Interviewer: The target is the CYTH domain-containing protein from a Phycisphaerales bacterium, and the binder is a nanobody. The site mixes greasy patches with acidic and basic side chains, and its strands leave some backbone open to hydrogen bonding. How can one small surface satisfy all of that? Here are the two chains, each numbered from its first residue.

Target: MQNIEFKAELRDLPAARQQCQTLGAVEAGRFEQVDTYFRLTDGRLKRRESTGEPTQWIFYHRPDRARPRMSNFSILSDEEARRRWGTHSLTEWLRVTKTRELWMLDSVRIHLDLVNRLGTFIEFEAPVSKTRSVERCHEEIAVLRKTFMPILGEPVSASYSDLMALDPASST

Starting nanobody: QVQLVETGGGLVQPGGSLRLSCTASGFTFSSSLMTWYRQAPGKQRELVAVIQFDDSYTNYTDSVRGRFTISRDNTKNMVYLQMNSLKPEDTAVYYCNVYPSDSWGQGTQVTVSS

Predicted starting complex, target first:
């Protein structure tokens, strides 16, 4: 599966909700998520535990850059992950806990994230498919970035795990 | 493999009702967020309704709120869309989907015409 993704700090969460409503996006749910990250030599692996959902393993490749970027990912079950990596080859790196609000603007996903110790973030995900070209997805993200620009903070190139690793309080 | 089969569409007069059904397989249905989309001729596919895995949370696009009701039966792996007070602008092919899958069924045609 492939997404075009963009992430930034979010200055005003209530204003972001209102902007989502103005766009005609539909709030699809709120999730408490614990992402456990594992170190791999190639790609990134996290185990996601979300309120009321089965555990998912997300394996992905994504360049670290502030501009919108491609994310190539696979979602695996516990059994599939165990088959691929086993229990002995996975080293837990760290955990990120967040509350995620999922807003859907048709196929485009808008995440309003309150990330423990890191603050509030917004993420746009435009899924690439046979009917949704990479160029189209970039255009959709560009429109959203312009629309939300007054309430965006700094664009974020790193994953939450990388940001958490830089937090002095997490290095004890 | 995610597989979705929509049924229950048809021709109906304005003000009429239809109930759409979606049979789902190839994933853990009872813990999945389910959605209904529609696509009118010459338009982009639009989200219509969402339902959480335990049906405690539902939401709708503004144009259908109060007229459409999404529901689910986790014992049968089915999602439903009850459509009341139908209008000509509701004419579309209706699709169910599972978040975050990009797999689609054939859809079911709903035509609202006098």
């Amino acid at each position: 599966m492939q997404n075009i993704e963009f992430k930034a700090e979010l200055r005003d969460l209530p204003a972001a909700r209102q902007q989502c409503q103005t766009l005609g996006a539909v709030e699809a749910g709120r999730f408490e998520q614990v992402d456990t990250y594992f170190r791999l030599t190639d790609g990134r692996l996290k185990r996601r535990e979300s309120t009321g959902e089965p555990t998912q393993w997300i394996f992905y490749h994504r360049p670290d850059r502030a501009r919108p970027r491609m994310s190539n990912f696979s979602i695996l079950s516990d059994e599939e992950a165990r088959r691929r990596w086993g229990t002995h080859s996975l080293t837990e790196w760290l955990r990120v806990t967040k509350t995620r609000e999922l807003w859907m603007l048709d196929s485009v996903r808008i995440h309003l994230d309150l990330v423990n110790r890191l603050g509030t973030f917004i993420e746009f995900e435009a899924p690439v498919s046979k009917t949704r070209s990479v160029e189209r997805c970039h255009e959709e993200i560009a429109v959203l970035r312009k629309t939300f620009m007054p309430i965006l903070g700094e664009p974020v190139s790193a994953s939450y795990s990388d940001l958490m690793a830089l937090d002095p309080a997490s290095s004890t | 493999q995610v597989q979705l089969v929509e049924t229950g569409g048809g021709l109906v007069q304005p003000g009429g009702s239809l109930r759409l059904s979606c049979t789902a397989s190839g994933f853990t249905f009872s813990s999945s967020l389910m959605t209904w989309y529609r696509q009118a001729p010459g338009k982009q596919r639009e989200l219509v309704a969402v339902i959480q895995f335990d049906d405690s949370y539902t939401n709708y696009t503004d144009s259908v709120r109060g007229r459409f009701t999404i529901s689910r039966d986790n014992t049968k792996n089915m999602v439903y869309l009850q459509m009341n007070s139908l209008k000509p602008e509701d004419t579309a092919v209706y699709y169910c989907n599972v978040y975050p899958s990009d797999s689609w069924g054939q859809g079911t045609q709903v035509t609202v015409s006098s």

Designer: It has to match each patch separately. In the starting model, binder L33, L47 and V50 cover target V26, A28 and M104, while Y99 lies against L102, M104 and R109. Q44 hydrogen-bonds to target R136, and the side chains of Y57 and N59 both bond to the backbone of E27. All of this is computed: no one has tested these proteins in a laboratory, and each effect on binding is a model's prediction.

Interviewer: Take P100I first. What does the proline do?

Designer: Binder P100, in CDR3, makes a backbone hydrogen bond to target R109. The replacement is predicted to be deleterious, so the start remains the running best. I100 loses that bond and only grazes M1, so the larger greasy side chain probably finds too little to cover here.

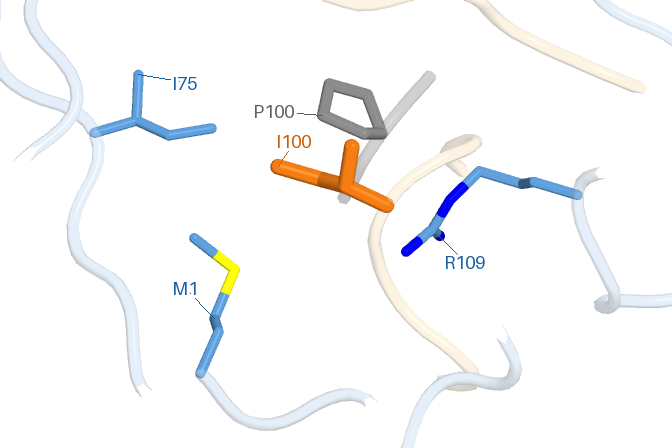
P100I beside target M1, I75 and R109, with the old side chain gray, the new one orange and the target's residues blue. Each close-up shows one of several predicted models, with close polar atoms joined by dashes; some don't hold up in repeat predictions, and the text doesn't count them.

Interviewer: Next, three replacements in CDR2: F53W, Y57N and N59D.

Designer: F53 sits on target G52, Y57 covers A28 and bonds to the E27 backbone, and N59 touches V26 and makes a similar bond. Together, the replacements are expected to reduce affinity, and none is kept. W53 spreads over F31, T51, G52 and E53, but N57 loses its bond and most of its contact. D59 keeps its bond yet brings a negative charge close to E27, a likely cost. The mutant can't say which replacement matters most.

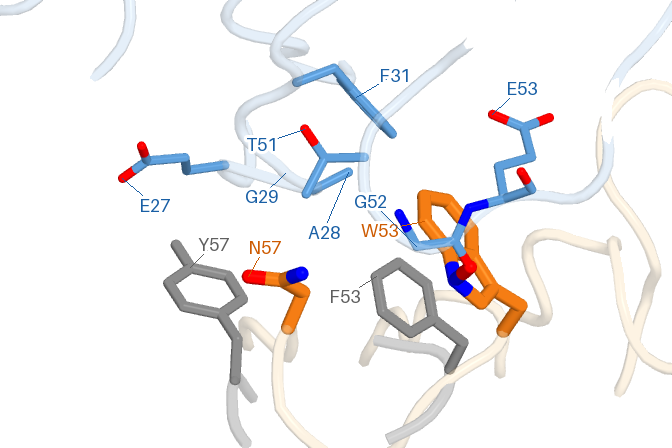
F53W and Y57N beside target residues E27 to G29, F31 and T51 to E53.

Interviewer: P100I returns, now with T28H and S31P. What do those positions touch?

Designer: T28 has no steady contact, S31 rests on target P54, and P100 has its backbone bond to R109. This mutant is predicted to boost binding and becomes the running best, carrying all three replacements. The binder shifts on the target, and I100 now covers M1, F73 and I75, a greasy setting that plausibly suits isoleucine. H28 lightly touches E80, and P31 touches P54. The gain belongs to the trio, since P100I alone was predicted to be harmful.

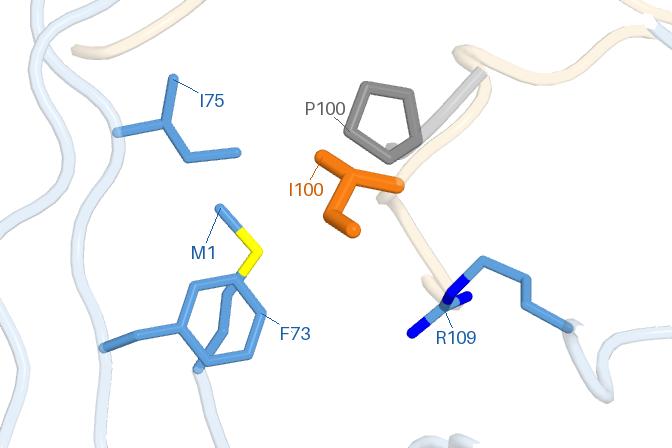
P100I, in the mutant that also carries T28H and S31P, beside target M1, F73, I75 and R109.

Interviewer: And Y57K, on that background?

Designer: Y57 bonds to the E27 backbone and covers A28 and G29. Replacing it is predicted to be beneficial, and K57 is carried forward. Yet the lysine makes no steady contact of its own. Elsewhere, H28 settles against E80 and L47 regains a backbone bond to D106, but other bonds disappear. The contacts don't clearly explain the gain.

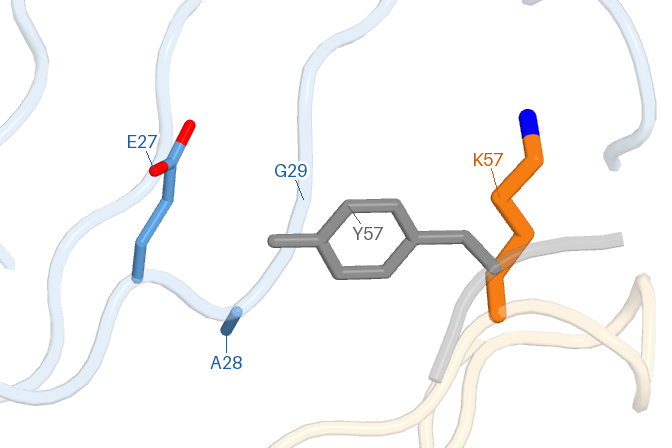
Y57K beside target E27, A28 and G29.

Interviewer: What about D54W, where the aspartate lies near the target's G52 and E53?

Designer: D54 makes only light contact with those two. The mutant is expected to reduce affinity sharply, so D54 stays. That is surprising on contacts alone: W54 covers G52, E53 and P54 and gains a backbone-to-backbone bond with G52. Q52 does lose its bond to the A28 backbone, but that hardly accounts for so large a drop.

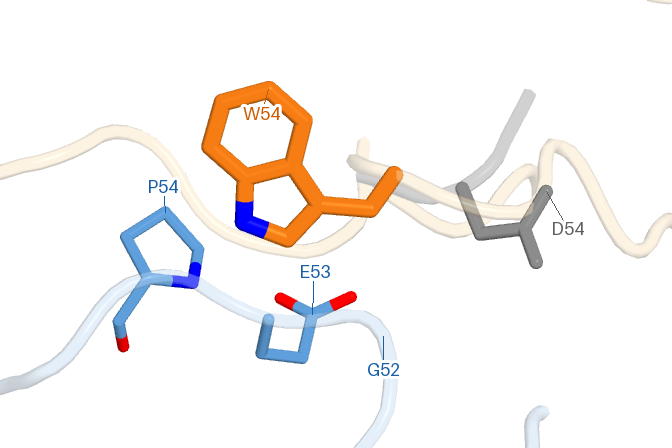
D54W beside target G52, E53 and P54.

Interviewer: D102K reverses a charge in CDR3. What is nearby?

Designer: D102 lightly touches target M1, V128 and S129. The reversal is predicted to be strongly deleterious, and D102 stays. K102 reaches M1 and R109, placing two positive charges close together, which probably repel. H28 also loses E80, and F29 loses I75.

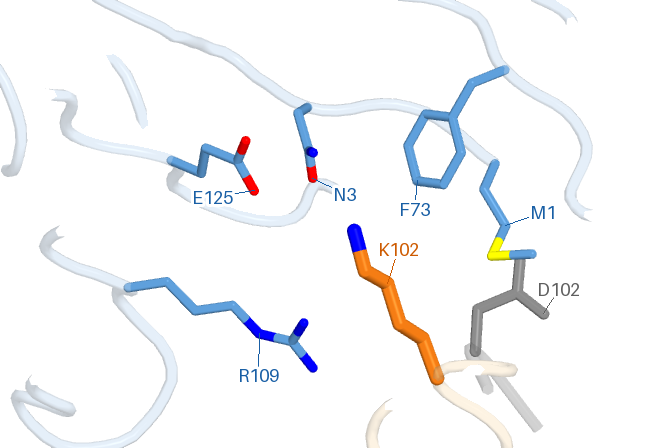
D102K, with the old binder laid onto the new pose, beside target M1, N3, F73, R109 and E125.

Interviewer: Now F29S, Y99I and S101D together.

Designer: F29 covers target I75 and S77. Y99 covers L102, M104 and R109, with a backbone bond to R109, and S101 grazes M1. The combination is predicted to diminish binding, so the running best is unchanged. S29 barely reaches S77, and I99 keeps M104 and R109 but loses L102. D101 sits more firmly on M1. Lost greasy contact is a plausible cause, though the replacements can't be separated.

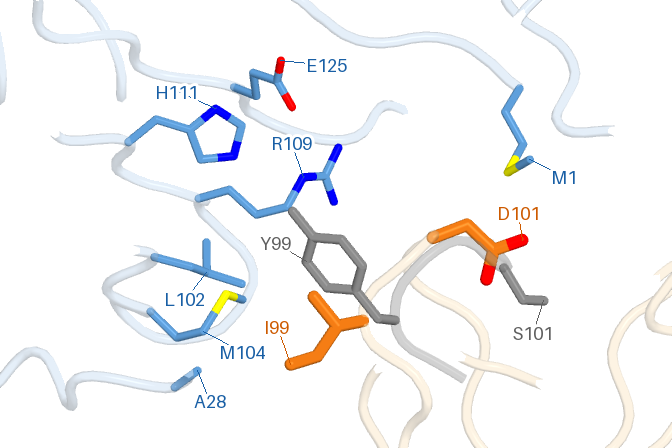
Y99I and S101D beside target M1, A28, L102, M104, R109, H111 and E125.

Interviewer: Another trio: T35A, D54T and S101Y.

Designer: T35 has no steady contact, D54 grazes target G52 and E53, and S101 grazes M1. This mutant is expected to reduce affinity severely, and nothing is adopted. T54 bonds to the G52 backbone and Y101 covers M1, but H28 loses E80 and I100 loses M1. The new contacts evidently don't compensate, and no single replacement can be blamed.

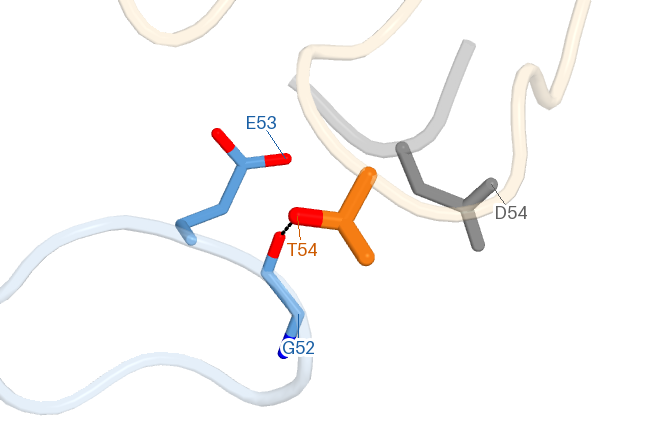
D54T beside target G52 and E53.

Interviewer: H28F swaps the histidine for a greasy ring. What is at stake?

Designer: H28 rests against target E80. Its loss is predicted to be highly deleterious, so the histidine stays. F28 touches I75, S77 and E80 only lightly, even as Y99 gains a bond to H111. Phenylalanine probably suits an acidic neighbour less well than the polar histidine does.

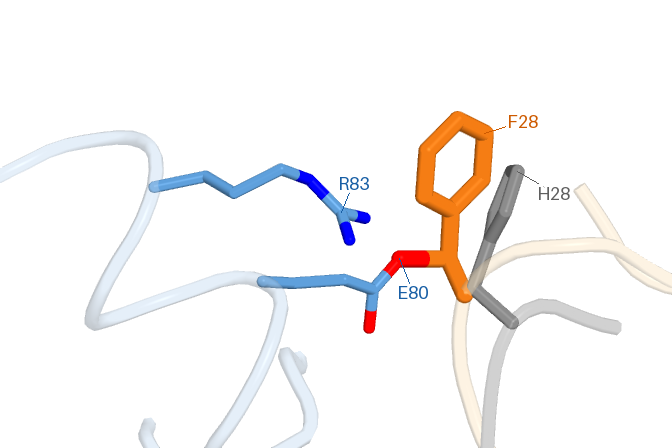
H28F beside target E80 and R83.

Interviewer: Then T35S, D54L and Y99N.

Designer: T35 again has no steady contact, D54 grazes G52 and E53, and Y99 covers L102, M104 and R109. The mutant is predicted to diminish binding drastically, and all three replacements are dropped. The model can't place this binder reliably, so its new contacts aren't worth reading. Swapping tyrosine for small, polar asparagine may hurt at a greasy patch, but the trio doesn't isolate it.

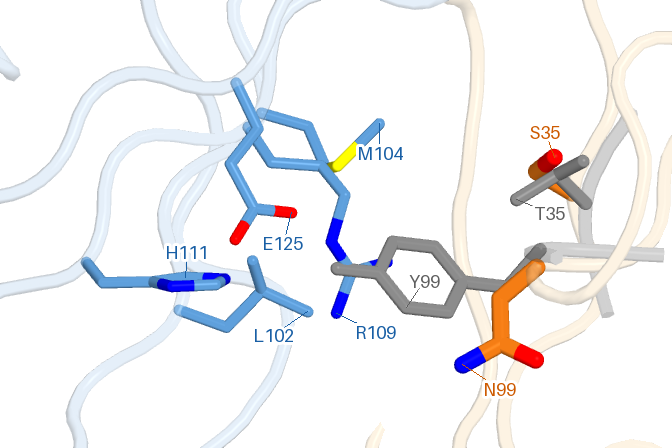
Y99N and T35S beside target L102, M104, R109, H111 and E125.

Interviewer: F53M keeps a greasy side chain. What does the phenylalanine hold?

Designer: Binder F53 covers target E53 and P54 and makes a backbone bond to E53. This replacement is predicted to be neutral, so the running best keeps F53. M53 merely brushes G52, while S32 gains a bond to E53, which may offset part of the loss.

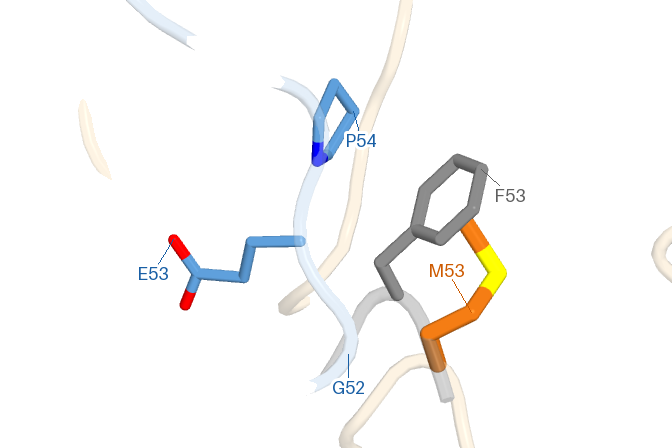
F53M beside target G52, E53 and P54.

Interviewer: Back to position 28, with H28D.

Designer: H28 still rests against E80. Aspartate there is expected to reduce affinity greatly, and it isn't kept. D28 ends up on P54 instead, F29 loses I75, and Q52 loses its bond to the A28 backbone. A negative charge is probably a poor match for acidic E80.

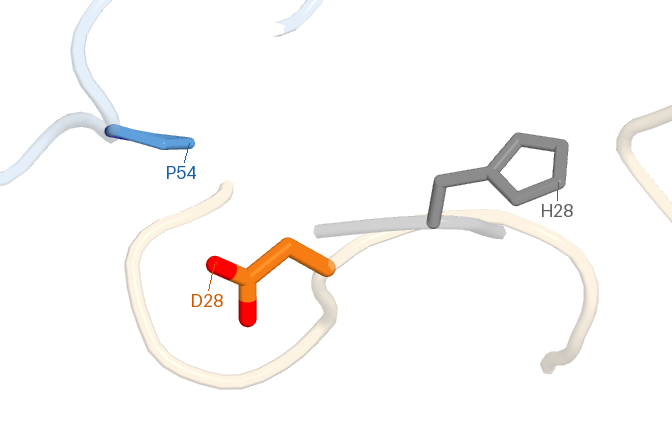
H28D, with the old binder laid onto the new pose, beside target P54.

Interviewer: What of Q52W?

Designer: Q52 bonds to the A28 backbone and covers target F31. The mutant is predicted to be strongly deleterious, so glutamine remains. W52 covers G29, R30 and F31 but lacks the bond, and the extra aromatic surface apparently doesn't repay that polar contact.

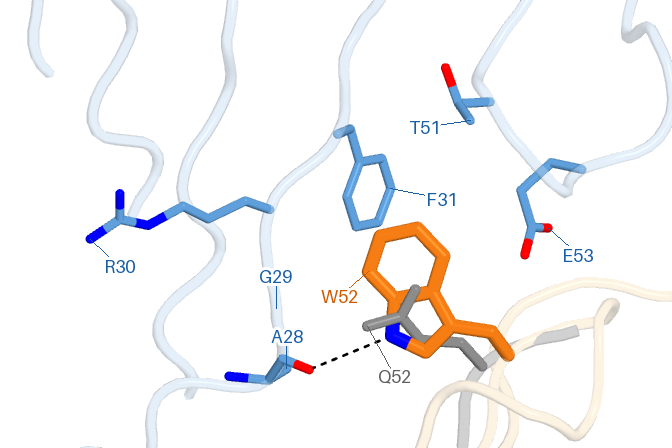
Q52W beside target residues A28 to F31, T51 and E53.

Interviewer: S32G removes a side chain altogether. What did the serine touch?

Designer: S32 makes light contact with target E53, P54 and Q56. The replacement is predicted to enhance affinity, and G32 joins the running best. L33 gains a backbone bond to E53, D54 gains one with the G52 backbone, and I100 moves from M1 to Q56. Glycine's small size may let the loop settle closer, though L47 gives up M104.

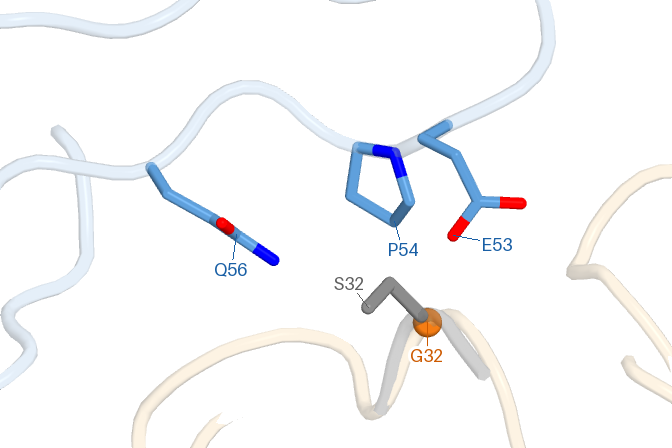
S32G beside target E53, P54 and Q56.

Interviewer: And F29M?

Designer: F29 covers target I75 and S77. Methionine is predicted to be deleterious here, so F29 stays. M29 keeps S77 but loses I75, and H28 loses E80. The flexible side chain is probably a weaker match than the aromatic ring.

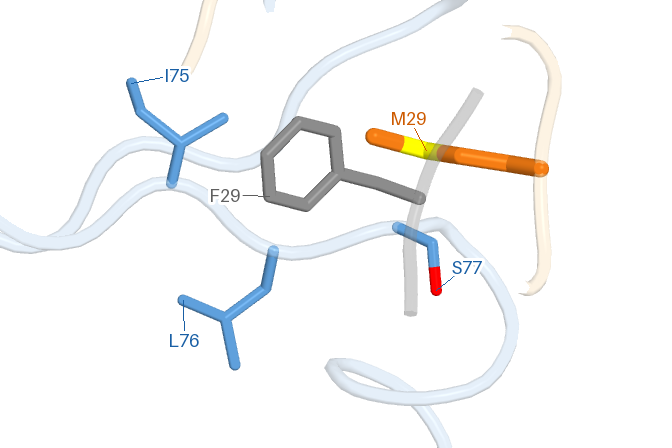
F29M beside target I75, L76 and S77.

Interviewer: Which design finishes ahead?

Designer: The one with T28H, S31P, S32G, Y57K and P100I. It is predicted to bind far better than the start, and the model is confident of its pose.

Final nanobody: QVQLVETGGGLVQPGGSLRLSCTASGFHFSPGLMTWYRQAPGKQRELVAVIQFDDSKTNYTDSVRGRFTISRDNTKNMVYLQMNSLKPEDTAVYYCNVYISDSWGQGTQVTVSS

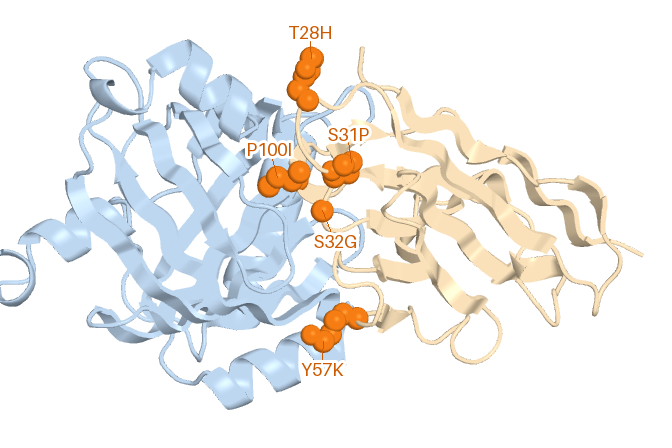
The whole final complex, with the target pale blue, the binder pale orange and the side chains that differ from the start shown as orange spheres.

Interviewer: So what does this target want from a binder?

Designer: The predictions favor a histidine at 28 against target E80, where both phenylalanine and aspartate fare badly. They favor an aromatic ring at 29 over I75 and S77, and a glutamine at 52 that bonds to the A28 backbone. D102 should stay acidic: in the final model it forms a salt bridge with R109, and lysine there is heavily penalized.

Aspartate at 54 also looks worth keeping. Tryptophan fails there alone, threonine and leucine fail in combinations, and the contacts don't say why. Y99 holds the patch around L102 and M104, but its replacements were only tried in groups, so its importance is likely rather than shown. Position 53 tolerates phenylalanine or methionine.

Glycine at 32 and lysine at 57 are each favored, the lysine without a clear reason. Isoleucine at 100 depends on its surroundings: it is predicted to hurt alone and to help alongside H28 and P31. Above all, avoid placing like charges together, and don't assume that a bigger side chain with more contacts binds better.